# Side-chain choices for a nanobody against a RelE/ParE toxin

A surface that mixes charge with hydrocarbon poses a chemical problem. Burying nonpolar groups is favorable, but polar groups covered along with them give up water and need new partners. The site considered here, on a type II toxin-antitoxin system RelE/ParE family toxin from Haliscomenobacter sp., was such a surface, made of helices and an adjoining strand.

Target sequence: MVNMFKVIFGKKARQDLQEISSYHRKTASPQVAKKVLKGIVDSAKKLQTFPHRKPILPGTEDRSSPVRYTKKWSFKILFSIFEDKKQVEILRIKHDKELPEKTIESVK

Starting nanobody (VHH): QVQLVESGGGLAKPGGSLRLSCVATGTIFSKYNPGWYRQAPGKDRELVAEILTSGTINYADSVKGRFTISRDDAKNAVYLQMSDLKSEDTAVYYCNIIRLTIEEVKFDENEYWGQGTRVTVSS

The two are predicted to dock like this:
């Protein structure tokens, strides 16, 4: 049996999803917005297994819980692993073209 | 049962003002993103304004600076203050609330609409 982590969405990540939904509902359609959100959430669910295989966000390497990321379409899904709780916490969901220093600041 | 009841529509002259109100029952309003949409005859329904639970407020470009959305969670209400009204603002205005629920295995979206209140701007 593979070790499973519990994936949770933090408060800021839930807010990011709401803003992403609002953007796509405004610029495209409710149907497109649902597809975008489902894809992001499904990608986050995959972190239940082997979350340590995902790269560490540069500038967070020295933290007690380094920030890691995985990508879906144009989005970076930022997360940390808490081994003592067997938990992955999704911290933020940011646009892939955002400058690295702004991304590091968003997870403070 | 969730219900949304709009009020405050009616007739206005160009340059005038109206205040729309929407009261929600049957749910915990503070967990939702409320908004106002409008639909003019022969056109698609479009977003006018919304407030996200994050505090972000979005306006359609055509109403920015003239309309103000606000919410009162204690009264389960969302408001749209419309000022400097123009003939192109004539439409049926709909209250909307939406909540995203994210669980480990699924994503859910709960959305509710009011019946609409008519706004007519004419000289």
């Amino acid at each position: 049996m593979v070790n499973m982590f519990k994936v949770i969405f933090g408060k800021k990540a839930r807010q990011d999803l709401q803003e992403i939904s609002s953007y796509h509902r405004k610029t495209a359609s409710p149907q497109v917005a649902k597809k975008v959100l489902k894809g992001i959430v499904d990608s986050a669910k995959k972190l239940q297994t082997f979350p340590h295989r995902k790269p560490i966000l540069p500038g967070t390497e020295d933290r007690s819980s380094p920030v890691r990321y995985t990508k879906k379409w144009s989005f970076k899904i930022l997360f940390s692993i808490f081994e003592d709780k067997k938990q992955v916490e999704i911290l933020r969901i940011k646009h892939d073209k955002e400058l690295p220093e702004k991304t590091i600041e968003s997870v403070k | 049962q969730v219900q949304l009841v709009e009020s405050g529509g009616g007739l206005a002259k160009p340059g005038g003002s109206l205040r729309l109100s929407c009261v929600a029952t049957g749910t915990i309003f503070s967990k939702y993103n409320p908004g106002w949409y409008r639909q003019a005859p022969g056109k698609d329904r479009e977003l006018v304004a919304e407030i996200l639970t994050s505090g972000t407020i979005n306006y359609a470009d055509s109403v920015k600076g003239r309309f103000t959305i606000s919410r009162d969670d204690a009264k389960n209400a969302v408001y749209l203050q419309m000022s400097d009204l123009k003939s192109e603002d004539t439409a049926v205005y709909y209250c909307n609330i939406i909540r995203l629920t994210i669980e480990e295995v699924k994503f859910d979206e709960n959305e509710y609409w009011g019946q609409g209140t008519r706004v007519t701007v004419s000289s």

All structures and outcomes were computed, with no experimental affinity measurements behind them. Numbering runs sequentially along each chain and follows no antibody scheme.

At the start, the binder's CDR2 lay against target Gln15, Glu19, Ser22 and Lys26. CDR3 covered the target's nonpolar Phe9, Leu17, Leu37 and Val41 and formed salt bridges with Arg25 and Lys34. Each candidate was made from, and compared with, the best design so far, called the reference. Swaps always refer to the binder.

## S54G

With S54G applied, predicted binding was maintained, and the reference stayed. Ser54 in CDR2 had rested against target Gln15, whereas glycine made no lasting contact. The serine side chain apparently contributed little.

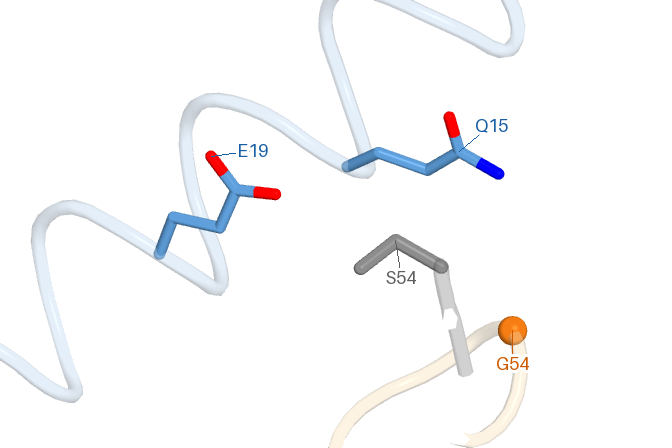
S54G beside target Gln15 and Glu19, with the old side chain in gray, the new in orange and target residues in blue. Only one of the repeated predictions is pictured each time, with dashes for its possible hydrogen bonds; the discussion ignores those that don't recur across predictions.

## L52F/E109D

Once L52F/E109D was adopted, the modelled binder held the target more loosely, so both swaps were dropped. Leu52 in CDR2 had packed against target Glu19 and Ser22, and Glu109 in CDR3 had paired with target Lys34. No reliable pose emerged. A ring may have been too bulky, or aspartate too short, but the pair could not separate these explanations.

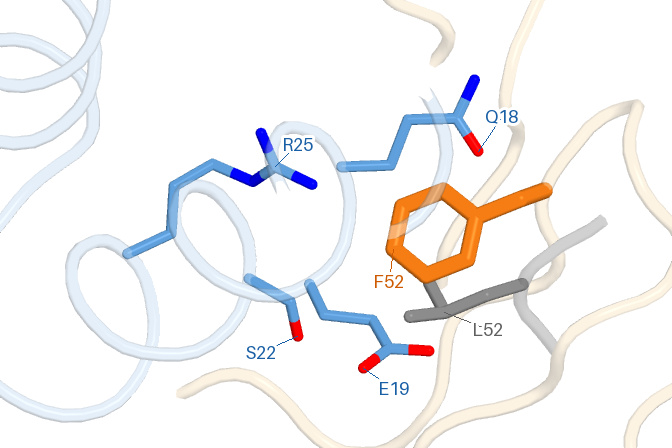
L52F with target Gln18, Glu19, Ser22 and Arg25.

## F107W/E111Q

F107W/E111Q was expected to leave the complex about as stable, and the reference stood. In CDR3, Trp107 kept phenylalanine's contacts with target Leu37 and Val41 and also reached Lys34 and Lys38. Gln111 lost the salt bridge to target Arg25, while binder Glu50 gained one. These gains and losses may have offset each other.

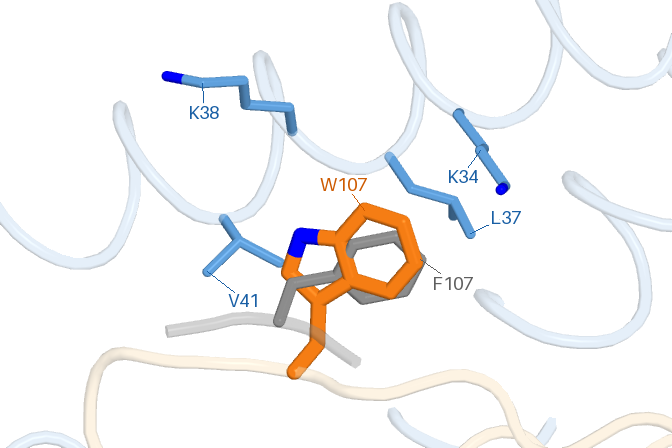
F107W with target Lys34, Leu37, Lys38 and Val41.

## L100I/I102Y

The L100I/I102Y candidate was classed as reducing predicted affinity and was set aside. In CDR3, Leu100 had covered target Gln18 and Leu37, and Ile102 had covered Phe9 and Leu17. The new pose was too uncertain to interpret. Tyrosine might have crowded that nonpolar patch, though neither swap was isolated here.

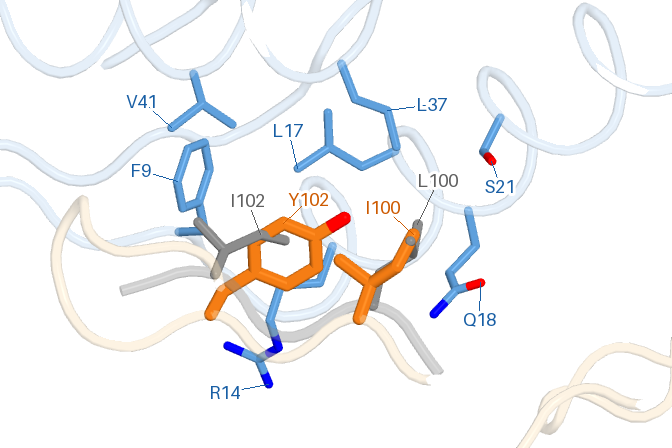
L100I/I102Y with target Phe9, Leu17, Gln18, Leu37 and their neighbors.

## L100A/F107Y

Within the binder, L100A/F107Y decreased computed affinity and was not kept. Both original side chains had touched target Leu37, and the candidate had no dependable pose. Alanine removed hydrocarbon while tyrosine brought a hydroxyl to a nonpolar contact, and either could have been costly.

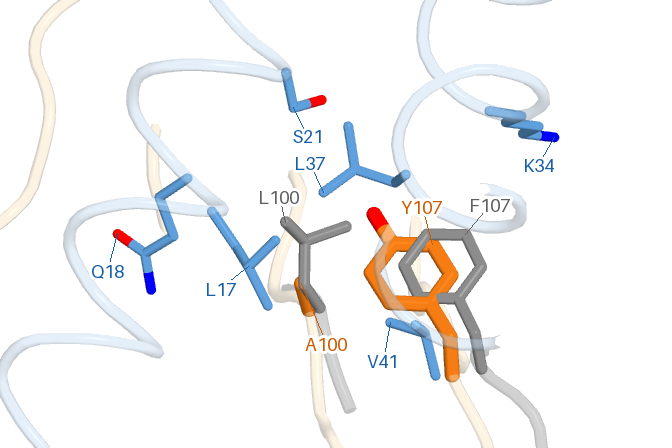
L100A/F107Y with target Gln18, Lys34, Leu37, Val41 and nearby residues.

## E104R

E104R seemed to leave predicted affinity intact, and the reference was retained. Glu104 in CDR3 had only grazed target Lys6 and Val7, which might explain why reversing its charge mattered little. The arginine pose was uncertain, however, so this reading was tentative.

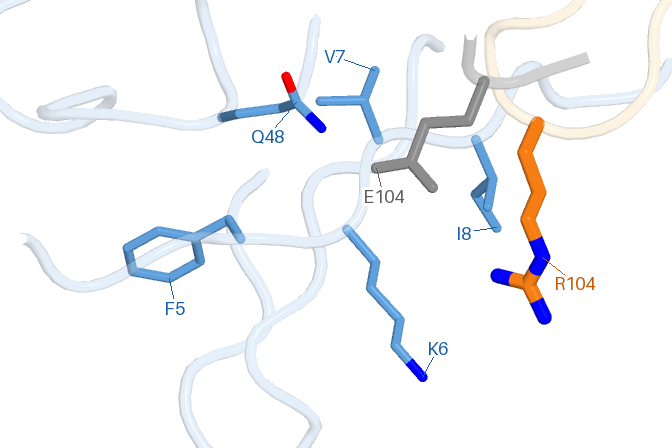
E104R near target Lys6, Val7 and Ile8.

## S54N/L100I

With S54N/L100I applied, predicted binding was greatly enhanced, and this candidate became the reference. Asn54 only brushed target Gln15 and Glu19. Ile100 kept the packing on target Gln18 and Leu37 and added a backbone hydrogen bond to Gln18, while binder Phe107 gained contact with Lys34.

Isoleucine branches closer to the backbone than leucine does, which may have settled CDR3 in a better conformation, although this pair alone could not assign credit. The result also cast suspicion on Tyr102 in the earlier L100I/I102Y candidate.

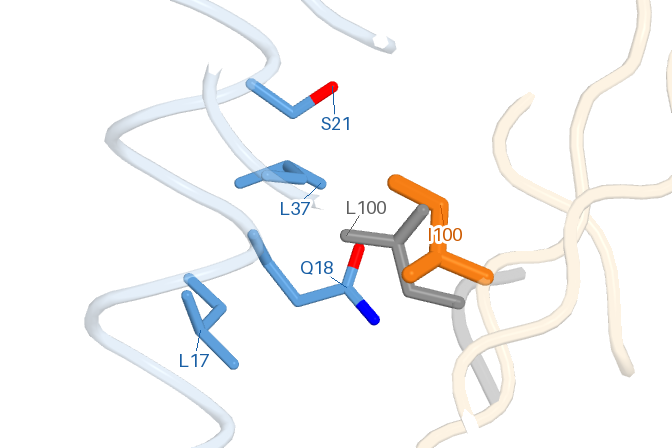
L100I with target Leu17, Gln18, Ser21 and Leu37.

## N54Q/E104Q

Once N54Q/E104Q was adopted, the modelled binder held the target far more loosely, and the pair was discarded. Gln54 packed against target Gln15. Gln104 touched target Lys6 and Ile8 but lacked the salt bridge that Glu104 made with Lys6 in this reference. Binder Leu52 and Ile100 both lost contact with target Gln18, suggesting a disturbance that spread beyond the swapped positions.

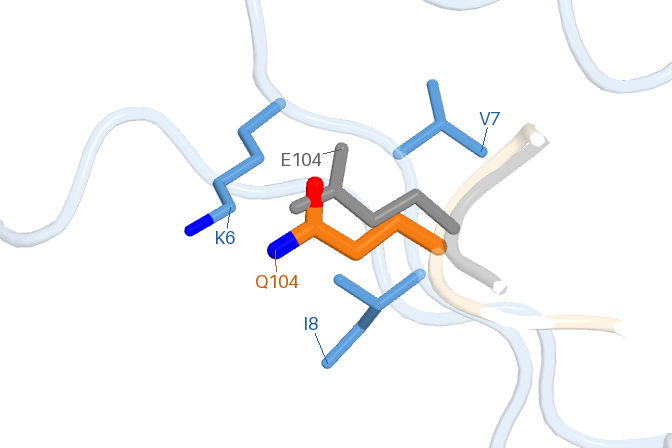
E104Q with target Lys6, Val7 and Ile8.

## V105L

V105L was expected to weaken the complex and was not carried forward. Val105 in CDR3 had sat against target Val7 and Lys45, and leucine kept both while reaching Gln48. Binder Asn54 gained a hydrogen bond to target Glu19, but Glu104 lost its packing on Lys6. The longer side chain may have nudged the loop out of place.

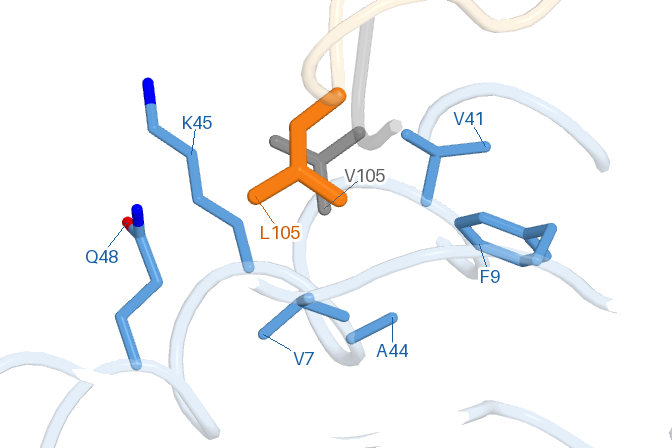
V105L with target Val7, Lys45, Gln48 and surrounding residues.

## N33D/E109M

The N33D/E109M candidate was classed as neutral for predicted affinity, leaving the reference unchanged. Asp33 in CDR1 preserved the hydrogen bond to target Gln18, and Met109 lay against target Lys34 as glutamate had. Hydrogen bonds from binder Tyr37 and Asn96 to target Arg25 disappeared, as did the Ile100 backbone bond to Gln18. The contacts did not explain why these losses cost so little.

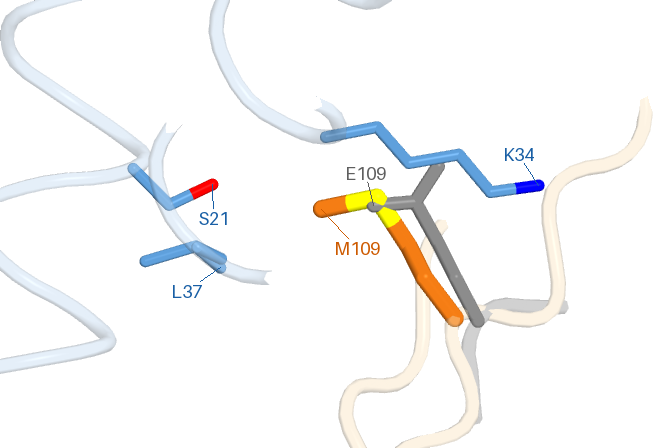
E109M with target Ser21, Lys34 and Leu37.

## V105E

Within the binder, V105E sharply decreased computed affinity and was rejected. Valine's packing on target Val7 and Lys45 gave way to glancing contacts, and glutamate formed no salt bridge with the nearby lysines. Binder Thr53 gained a hydrogen bond to target Gln18, but Leu52 and Ile100 lost their hold on that residue. Together with V105L, this suggested a spot suited to a compact nonpolar group.

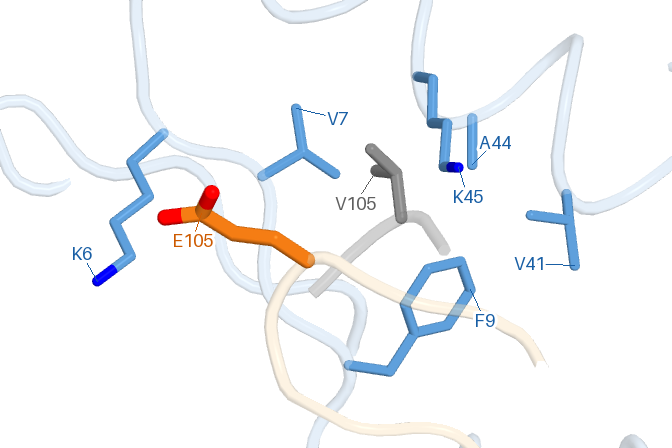
V105E with target Lys6, Val7, Lys45 and neighboring residues.

## F107Q

F107Q seemed to diminish predicted affinity, so phenylalanine stayed. Its ring had spanned target Lys34, Leu37, Lys38 and Val41. Glutamine touched only Lys34, to which it hydrogen-bonded, and the binder's hydrogen bonds from Tyr37 and Asn96 to Arg25 and from Ile100 to Gln18 were lost. A new polar contact apparently could not replace broad nonpolar coverage.

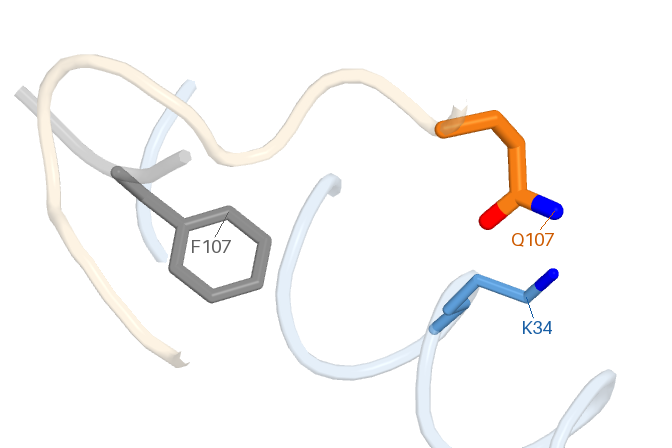
F107Q beside target Lys34, with the old binder superimposed on the new pose.

## S30R/E104G

With S30R/E104G applied, predicted binding was maintained, and neither swap was kept. Position 30 in CDR1 made no persistent contact as serine or arginine. Gly104 gave up the salt bridge to target Lys6 and merely skimmed Val7, Ile8 and Phe9. That bridge looked dispensable, so its loss alone was unlikely to explain N54Q/E104Q.

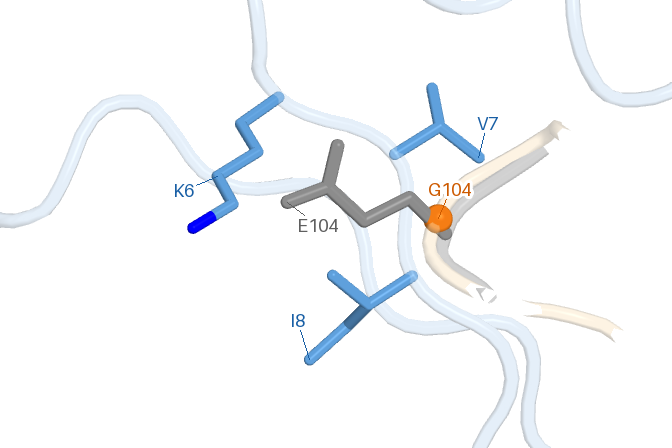
E104G with target Lys6, Val7 and Ile8.

## N58V

Once N58V was adopted, the modelled binder held the target more tightly, and this candidate became the reference. Asn58 in CDR2 had hydrogen-bonded to target Ser22, whereas valine packed against Lys26. Binder Leu52 also lost contact with target Gln18. Lysine carries a hydrocarbon stem beneath its charge, and covering it may have been worth more than a hydrogen bond that competed with water.

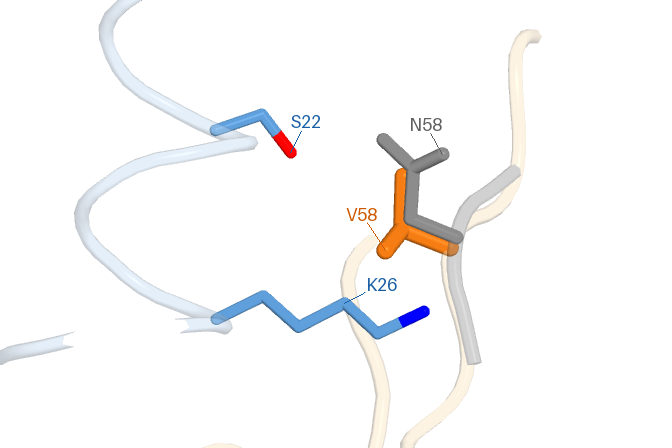
N58V with target Ser22 and Lys26.

## N54D/I98V

N54D/I98V was expected to leave the complex essentially unchanged, and the reference held. Asp54 hydrogen-bonded to target Gln15, as Asn54 did in this reference, and Val98 in CDR3 kept isoleucine's packing on target Arg25. The salt bridge to Arg25 passed from binder Glu50 to Glu109, and Ile100 lost its backbone bond to Gln18. Both new side chains seemed to do their predecessors' jobs.

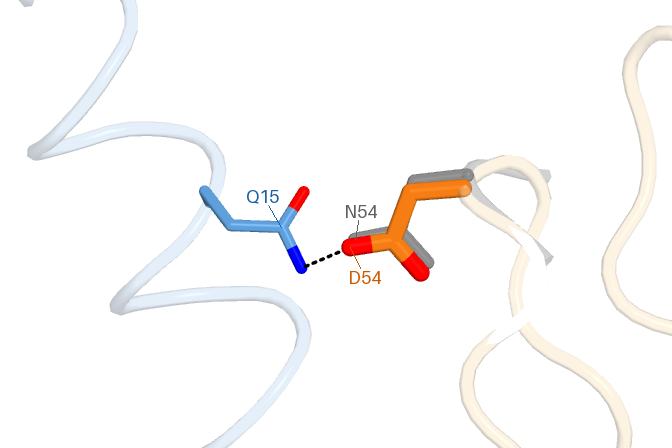
N54D with target Gln15.

## I100L

The I100L candidate was classed as strongly reducing predicted affinity, so isoleucine remained. Leucine made the same contacts with target Gln18 and Leu37, including the backbone hydrogen bond, so that bond could not explain the difference. Elsewhere, binder Glu104 gained a backbone bond to target Phe9, but Asn33 lost Gln18, Val105 lost Lys45 and Phe107 lost Lys38.

This reversal isolated position 100 and supported Ile100 as a major source of the earlier S54N/L100I gain. Its shape plausibly helped position the rest of the loop.

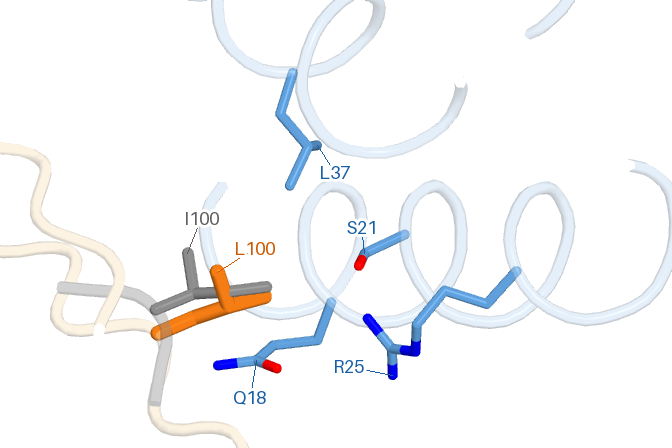
I100L with target Gln18, Ser21, Arg25 and Leu37.

## I98L/E104G

Within the binder, I98L/E104G increased computed affinity, and this candidate became the reference. Leu98 still packed on target Arg25, whose salt bridge shifted from binder Glu50 to Glu109. Gly104 traded the bridge to target Lys6 for faint contact with the strand. Because E104G had been neutral alongside S30R, a better fit of Leu98 was plausible, but neither swap was tested alone.

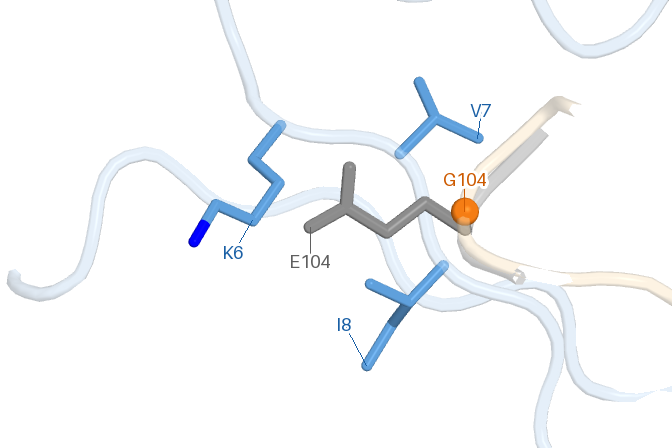
E104G beside target Lys6, Val7 and Ile8.

## The resulting design

The best design carried S54N/N58V/I98L/L100I/E104G. Its modelled interface was confident, and its predicted binding was far better than at the start.

Final sequence: QVQLVESGGGLAKPGGSLRLSCVATGTIFSKYNPGWYRQAPGKDRELVAEILTNGTIVYADSVKGRFTISRDDAKNAVYLQMSDLKSEDTAVYYCNILRITIEGVKFDENEYWGQGTRVTVSS

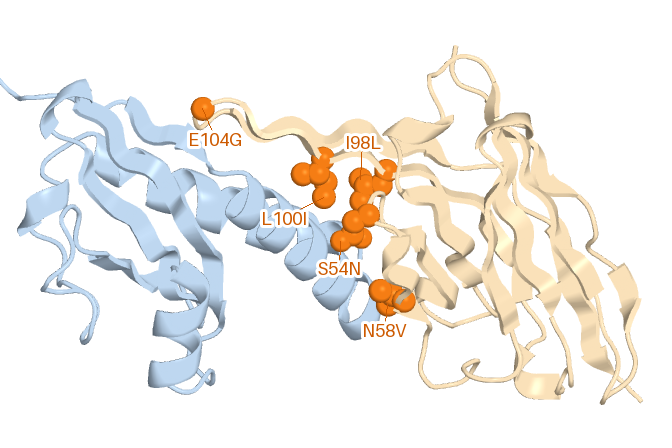
The whole complex, with the target in pale blue, the binder in pale orange and side chains that differ from the start as orange spheres.

## What this target wants from a binder

The predictions favored closely fitted nonpolar side chains in CDR3: Ile100 against target Gln18 and Leu37, Ile102 against Phe9 and Leu17, compact Val105 against Val7 and Lys45, and an aromatic ring at 107 across Lys34, Leu37, Lys38 and Val41. Target Arg25 was held by aliphatic packing from binder Leu98, salt bridges from Glu109 and Glu111, and a hydrogen bond from Tyr37.

Outside CDR3, the models retained binder Asn33 bonded to target Gln18, Glu50 bonded to Ser22 and Leu52 against Glu19 and Ser22. They preferred valine to asparagine at 58, although its contact with Lys26 did not persist in the final model. Position 54 accepted several small residues, and 104 needed no charge.

The predictions argued against leucine at 100, leucine or glutamate at 105, and glutamine at 107. L52F/E109D, L100A/F107Y, N54Q/E104Q and the pair containing I102Y were also disfavored, with individual blame unresolved. Overall, side-chain shape appeared to matter more than adding contacts.